# Reading a minibinder's interface with a zeta toxin domain protein

A tryptophan, with the largest side chain of any amino acid, stands out in a mostly helical patch of our target, a zeta toxin domain-containing protein from Pseudomonadota.

Target sequence: MENIAQVINPDDYLETEFGREFTPERNRQAWALAYARLETELARAAADARLYVVMGVQGAGKSRWVAEHVERLGARAIVFDAALPARRHRQPLLALARHYAVPVIGVFVRASLEQALSRNARRAADKRVPEAALKSVFAMLEPPCESEGFLRVESAGEGDPG

Starting binder, a 94-residue minibinder: MSFEEFDREAEEFLREERSEDEIIDFIAELKERYGSFFGVLFIFYLNDSDSKRVAREFLKAAAEARKEAKEAGDYQDYGFAEFVYNLLKRRIAR

The predicted pose of the binder on its target:
Amino acid sequence: MENIAQVINPDDYLETEFGREFTPERNRQAWALAYARLETELARAAADARLYVVMGVQGAGKSRWVAEHVERLGARAIVFDAALPARRHRQPLLALARHYAVPVIGVFVRASLEQALSRNARRAADKRVPEAALKSVFAMLEPPCESEGFLRVESAGEGDPG
Amino acid sequence: MSFEEFDREAEEFLREERSEDEIIDFIAELKERYGSFFGVLFIFYLNDSDSKRVAREFLKAAAEARKEAKEAGDYQDYGFAEFVYNLLKRRIAR
Repeated sequence: MENIAQVINPDDYLETEFGREFTPERNRQAWALAYARLETELARAAADARLYVVMGVQGAGKSRWVAEHVERLGARAIVFDAALPARRHRQPLLALARHYAVPVIGVFVRASLEQALSRNARRAADKRVPEAALKSVFAMLEPPCESEGFLRVESAGEGDPG
Repeated sequence: MSFEEFDREAEEFLREERSEDEIIDFIAELKERYGSFFGVLFIFYLNDSDSKRVAREFLKAAAEARKEAKEAGDYQDYGFAEFVYNLLKRRIAR
């Protein structure tokens, strides 16, 4: 039996046997599938389940945070891993979780712009985000706060001691 | 605004018989005050007949939102609109 958190990441729906293949249509479908998966997991969630929304720019270290925590969080936890830079991007997730009475914990994975750009540039070509798009997402960042509807907000670090 | 406030308002509204126009107007109010998904949630408070009828009407709105998000290149908004569209379809089918 698996004893790890259920992880939902829209980008997972872009994977093929030849790597990650992005098109506008595939990305739109990926988000629709991610929301459908989230609703399914919320509908069957245990009474003490939590949704962890893991946020940050591309290259911030969200996937690393998730990989390090899925065992500790356990099989009852649900993790949604996506950039979600501003409040408006988070509202649908919070509203859906509230409908199913699942409290939401925000995890904001911080990185400097320089760190995010450097890590992104080292990604495989099919996973790399154009620098202008990454800078735009970084400029949009609104740190999450409890007033949005999170039970609590945790910051995860500048993971890089230098 | 809390889910408890939404829930209380929804139950109070439905203590009286309501016309379709009154229901649609109330949903618009809920969307304005609580956010777009709460309007959709209210459809599930209605009795079976009213719920299906209103869901059919809102299916058009969800399709419009999906089209607009596609034209704007907004993948996240598109994904949510598509999700809502399918949720409403399932409600109508049941």

Every structure here is computed, and every verdict rests on predicted interface quality rather than on a measured affinity. Each step mutates the parent sequence, meaning the best design so far, and is compared with it. Mutations carry forward only where the answer says so.

## 1. D74E and F80H

Q: How do D74E and F80H affect the binder's predicted binding strength?

A: It decreases. The binder's loop residue Asp74 lengthens while keeping its charge, and Phe80 in helix 5 becomes a more polar ring. Neither parent nor variant has a reliable placement on the target, so contacts cannot explain the drop.

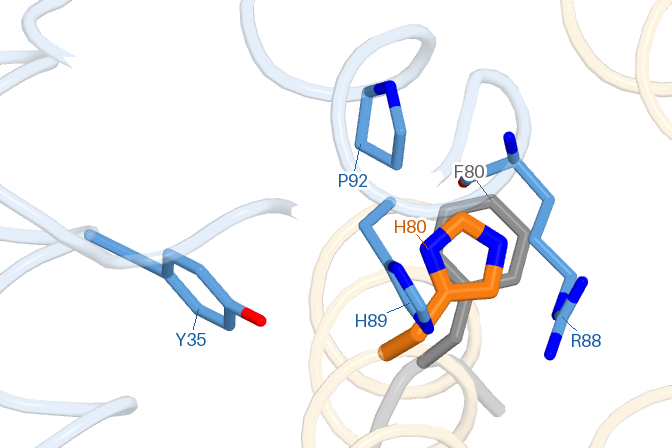
F80H in an overlay near target Tyr35, Arg88, His89 and Pro92, with the old side chain gray, the new one orange and target residues blue. These views use one predicted model apiece and draw its polar contacts as dashes; the description keeps to bonds found in a majority of the models.

## 2. F37Y and E82F

Q: Is the F37Y/E82F variant predicted to bind more tightly than the parent sequence?

A: No, less tightly. Binder Phe37 in helix 3 gains a hydroxyl, and Glu82 in helix 5 trades its charge for an aromatic ring. The binding mode remains uncertain.

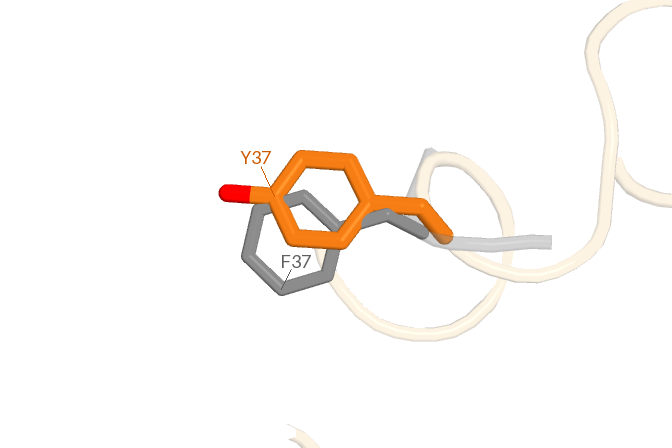
F37Y in an overlay, with no target residue near enough to draw.

## 3. F37Y and G79F

Q: A colleague expects F37Y with G79F to bind more poorly than the parent sequence. Do the predictions agree?

A: They do. The same hydroxyl now comes with a bulky ring replacing Gly79 in binder helix 5. Without a trustworthy pose, we cannot tell whether that bulk obstructs anything.

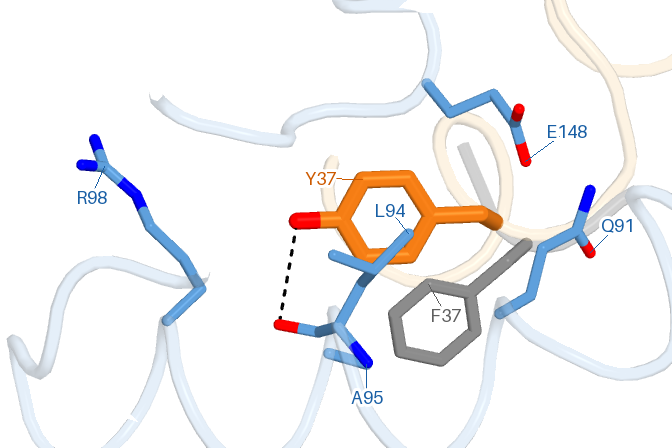
F37Y in an overlay near target Gln91, Leu94, Ala95, Arg98 and Glu148.

## 4. L41G and Y75R

Q: Does the L41G/Y75R variant gain or lose predicted affinity?

A: It loses affinity. Binder Leu41 in helix 3 gives up its side chain, and Tyr75 in helix 5 becomes positively charged. Glycine often destabilizes helices, but with the complex unresolved that is only a possible cause.

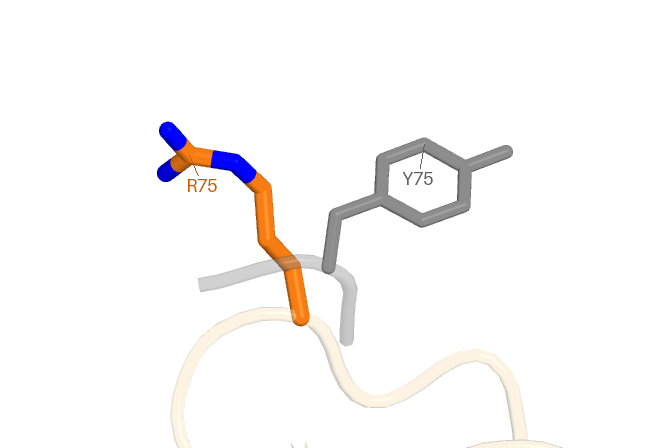
Y75R in an overlay, with no target residue within drawing range.

## 5. F37Y and E82I

Q: What is the impact of F37Y and E82I on modelled binding strength?

A: It falls. Tyrosine at binder position 37 is now paired with a branched hydrophobic residue in place of Glu82. No dependable contacts emerge to explain the result.

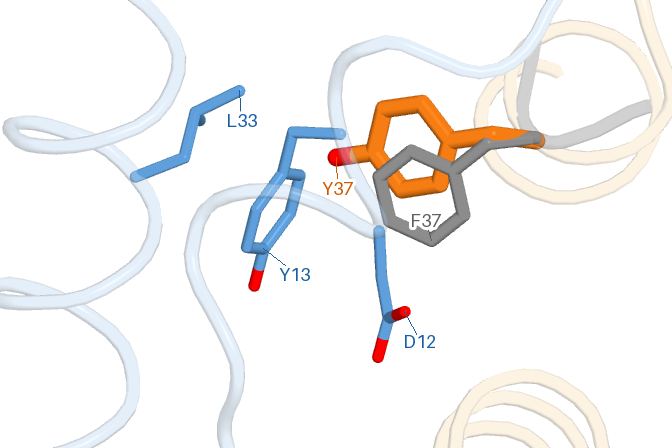
F37Y in an overlay near target Asp12, Tyr13 and Leu33.

## 6. F3E and E82W

Q: Should the F3E/E82W variant bind more tightly than the parent sequence?

A: No, it is predicted to bind less tightly. Binder Phe3, at the start of helix 1, swaps a ring for a negative charge, while Glu82 does the reverse. Where either sits against the target is unclear.

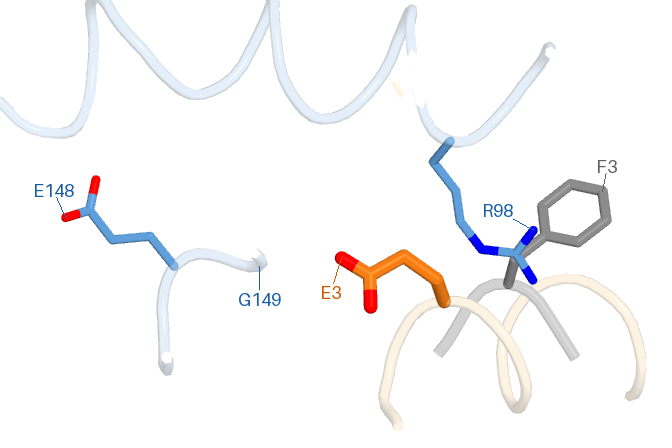
F3E with target Arg98, Glu148 and Gly149.

## 7. Q76E and F80I

Q: Is my colleague right that Q76E with F80I weakens predicted binding?

A: Yes. In binder helix 5, the amide of Gln76 becomes an acid, and the flat ring of Phe80 becomes a smaller, branched group. The pose is too uncertain to implicate either one.

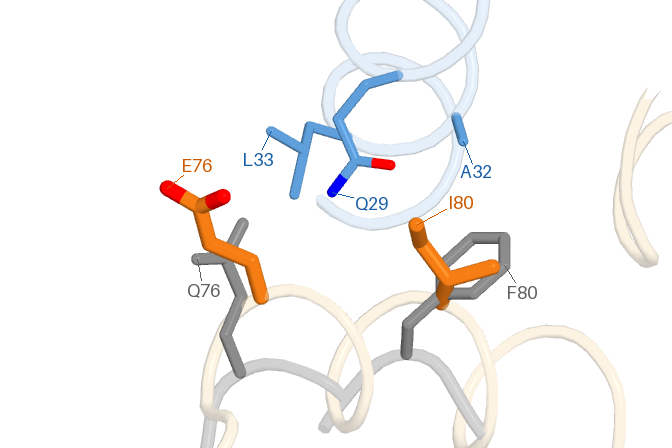
Q76E and F80I in an overlay near target Gln29, Ala32 and Leu33.

## 8. Y75I and F83L

Q: Is affinity expected to rise or fall with Y75I and F83L?

A: It is expected to fall. Two aromatic residues in binder helix 5 become smaller aliphatic ones, offering less surface for packing, though there is no settled interface on which to check that idea.

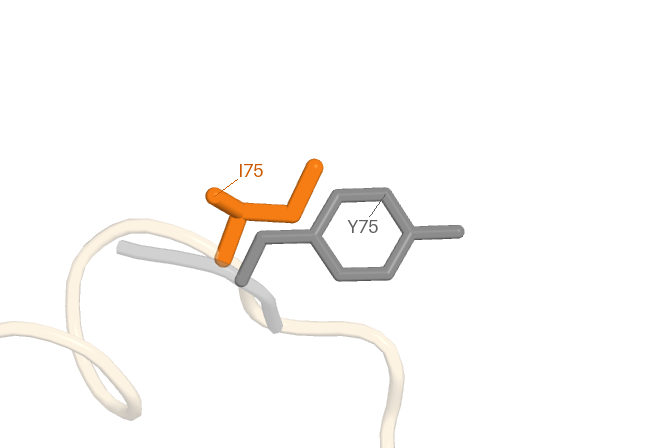
Y75I in an overlay, with no target residue close enough to show.

## 9. L41A and G79A

Q: What do L41A and G79A do to computed binding strength?

A: They lower it. Binder Leu41 shrinks to a methyl group and Gly79 gains one. Alanine generally suits helices, yet this pair leaves the binder without a convincing position on the target.

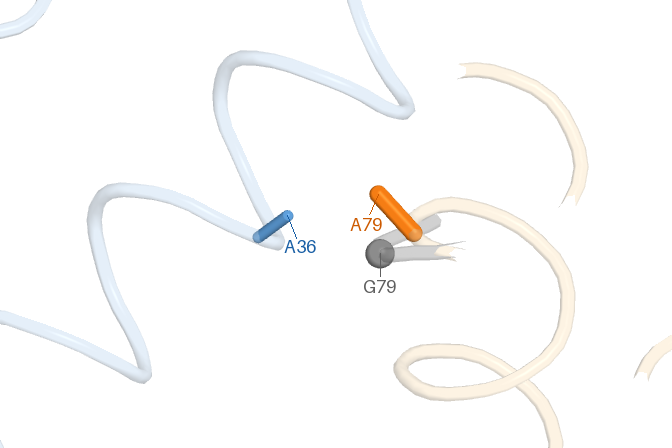
G79A in an overlay near target Ala36.

## 10. Y75K and Q76G

Q: Does the model have Y75K/Q76G binding more tightly than the parent sequence?

A: No, less tightly. Binder Tyr75 becomes a flexible, positive lysine, and neighboring Gln76 loses its side chain. Again, no reliable contacts account for the decline.

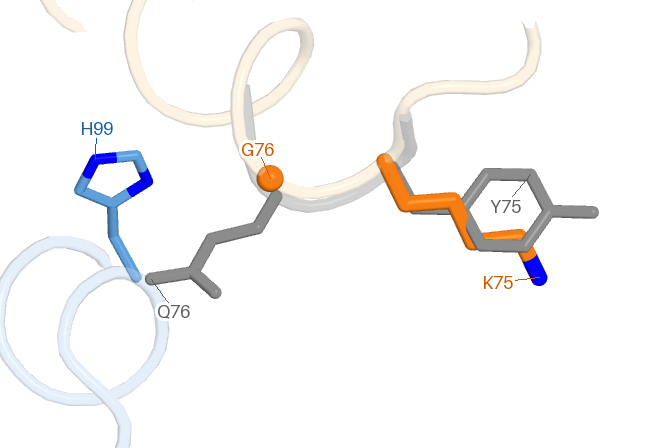
Q76G and Y75K in an overlay near target His99.

## 11. F3P and F37Y

Q: My colleague suspects that F3P with F37Y binds more poorly than the parent sequence. Is that the prediction?

A: No, it is predicted to bind far more strongly, and a credible pose appears. Binder Pro3 rests against target Arg87 and Gln91, while binder Tyr37 only grazes target Arg88, Gln91 and Pro92.

Proline is well tolerated in a helix's first turn, and its compact ring may suit the hydrocarbon stretches of those long target side chains. F37Y brought no gain with three other partners, which makes Pro3 a tempting explanation, but neither mutation is tested alone. Both join the parent sequence.

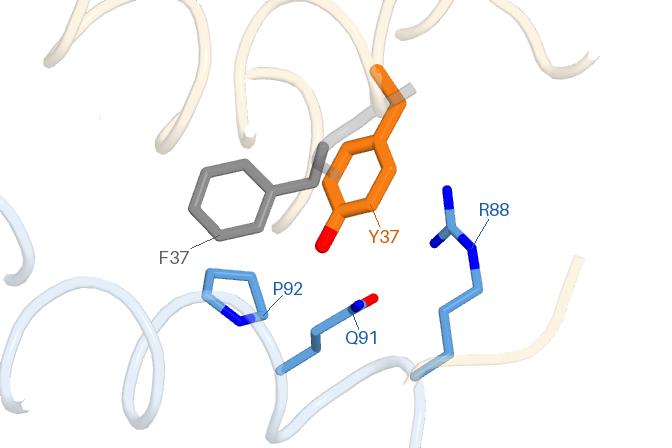
F37Y in an overlay near target Arg88, Gln91 and Pro92.

## 12. Y37I and Y75I

Q: Do Y37I and Y75I add to predicted affinity or take from it?

A: They take a great deal from it, and the pose shifts. Binder Ile37 meets target Ala95 instead of the tyrosine's light contacts. Binder Tyr75 lay against target Pro24, Asn27 and Arg28; isoleucine keeps the last two and exchanges Pro24 for Trp31.

Binder Pro3 and Leu41 both leave target Gln91, reaching Arg98 and His99 respectively. Binder Glu4 also moves to Arg98, giving up its salt bridge with target Arg87. The new contacts apparently fail to compensate, though we cannot say which isoleucine causes the shift.

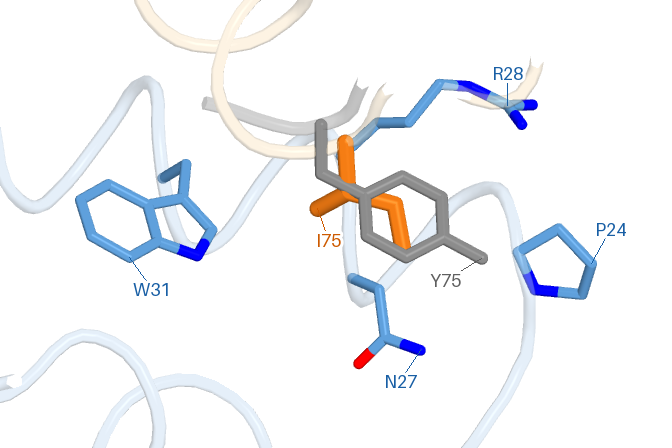
Y75I with target Pro24, Asn27, Arg28 and Trp31.

## 13. F6T and F80V

Q: How does predicted binding strength respond to F6T and F80V?

A: It drops sharply. Binder Phe6 in helix 1 brushed target Gln91, whereas threonine makes no lasting contact. Binder Val80 still touches target Tyr35 and Pro92, as phenylalanine did, but the pose moves.

Binder Phe44 loses target Ala95 and Leu96, and binder Leu41 loses Gln91, while binder Phe38 and Tyr75 pick up Gln91 and Trp31 respectively. One or both of the removed rings may supply bulk that holds the helices in place.

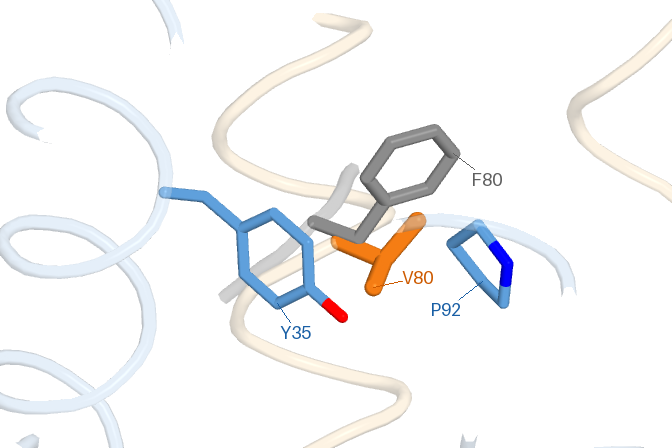
F80V with target Tyr35 and Pro92.

## 14. Y75S and N86R

Q: Is tighter binding predicted for Y75S/N86R than for the parent sequence?

A: Yes, it is predicted to bind more tightly. Binder Ser75 gives up the tyrosine's contact with target Pro24, stays against Asn27 and Arg28, and adds a hydrogen bond to Asn27. Further along helix 5, binder Asn86 had no persistent partner, but the longer arginine hydrogen-bonds to target Gln29.

Both new side chains suit the target's amides, and serine offers a hydroxyl that isoleucine lacked in step 12. Either bond could contribute to the gain. Both mutations enter the parent sequence.

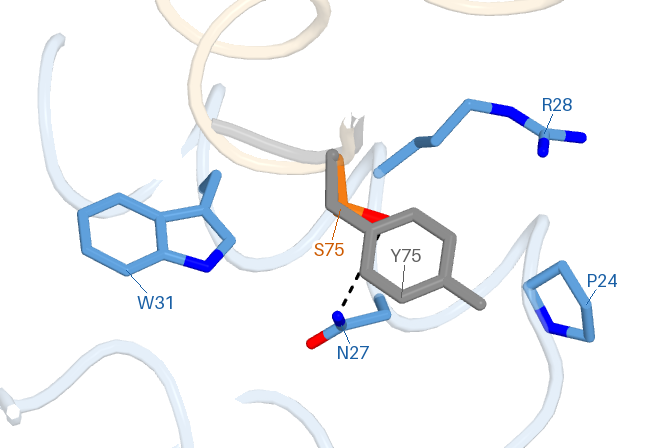
Y75S with target Pro24, Asn27, Arg28 and Trp31.

## 15. L41I and F80V

Q: Would you agree with a colleague who expects poorer binding from L41I with F80V?

A: Yes, predicted binding is far weaker, and the pose is no longer reliable. In the parent sequence, binder Leu41 sits against target Gln91 and Pro92, and binder Phe80 against Tyr35 and Pro92.

Both replacements branch close to the backbone, which changes their reach and suits helices less well. Disturbing two contacts around Pro92 together may be what unseats the binder.

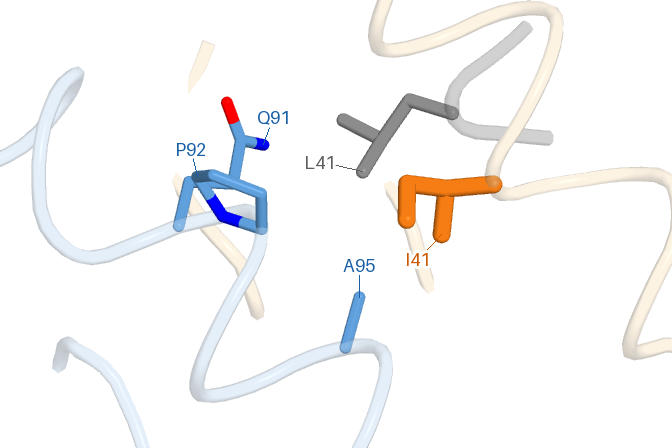
L41I in an overlay near target Gln91, Pro92 and Ala95.

## 16. K67E and E82L

Q: Does the K67E/E82L variant gain or lose modelled affinity?

A: It loses heavily. Binder position 67 in helix 4 has no steady partner on the target with either charge, and Leu82 touches target Ala32 just as glutamate did. However, two hydrogen bonds disappear: binder Asp48 to target His99, and binder Arg86 to target Gln29.

Glu82 lies one helical turn from Arg86 and might help orient it, or the charge reversal might disturb the binder's fold. The mutated residues' own contacts do not explain the loss.

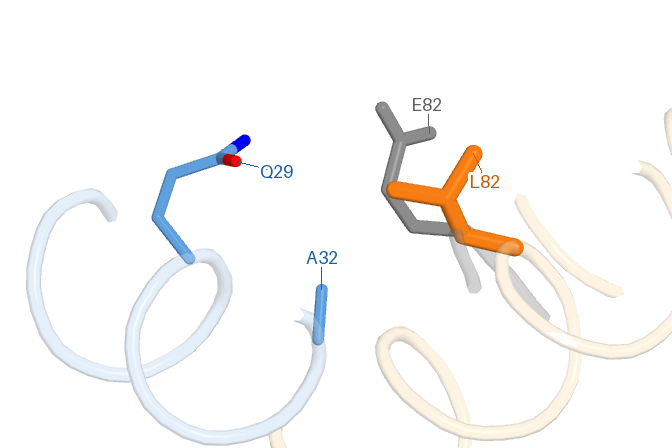
E82L with target Gln29 and Ala32.

## 17. L41I and E57A

Q: What effect do L41I and E57A have on predicted binding strength?

A: It decreases greatly. Binder Ile41 touches target Ala95 in place of leucine's partners, Gln91 and Pro92. Binder position 57 in helix 4 stays out of steady contact before and after. Binder Pro3 also loses target Arg87 and Gln91, and binder Glu11 loses its salt bridge to target Arg98.

Leucine's shape seems to matter here, although removing the charge of Glu57 could act indirectly.

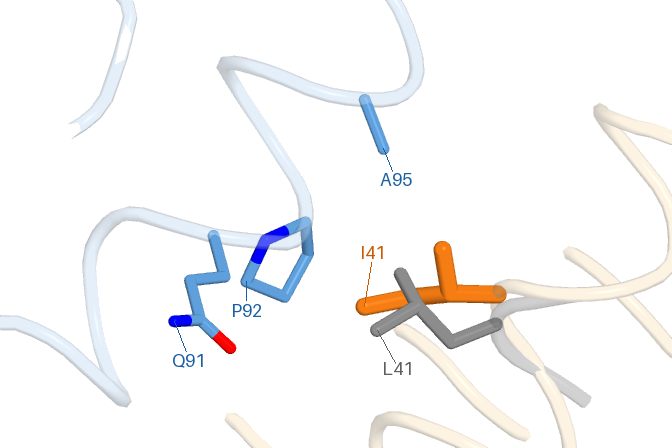
L41I with target Gln91, Pro92 and Ala95.

## What this target wants

The best design comes from step 14 and carries F3P, F37Y, Y75S and N86R. It is predicted to bind far better than the start, through a confidently modelled interface.

Final sequence: MSPEEFDREAEEFLREERSEDEIIDFIAELKERYGSYFGVLFIFYLNDSDSKRVAREFLKAAAEARKEAKEAGDSQDYGFAEFVYRLLKRRIAR

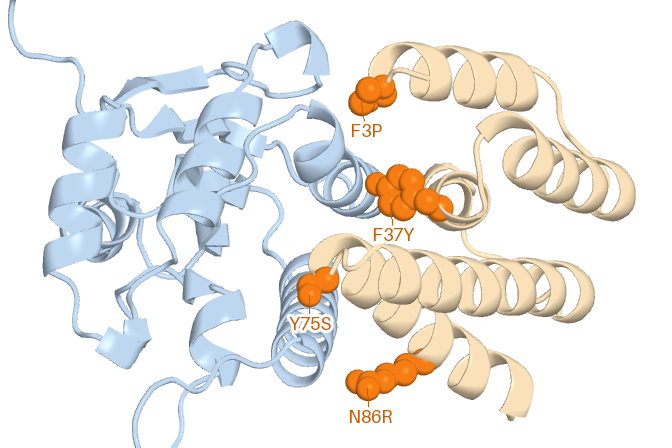
The whole final complex, with the target pale blue, the binder pale orange and side chains that differ from the start as orange spheres.

The predictions favor a hydrophobic center: binder Leu41 and Phe80 around target Pro92, Phe44 and Tyr45 against Ala95, and Phe83 across Tyr35, Ala36, Glu39 and Leu96. Alongside it, a compact Pro3 meets target Arg87, Arg88 and Gln91, with Tyr37 retained as its companion mutation.

Around that center, they favor matched polar partners. Binder Ser75 hydrogen-bonds to target Asn27, Arg86 to Gln29 and Asp48 to His99, while binder Gln76 lies against the target's Trp31 and bonds to Tyr35. Acids answer the target's arginines, with Asp74 and Asp77 at Arg88 and Glu11 at Arg98.

The predictions disfavor replacing Leu41, shrinking Phe80, placing isoleucine at 75 and making Glu82 hydrophobic. Each warning comes from paired mutations, so the predictions support keeping this arrangement more firmly than they single out any one residue.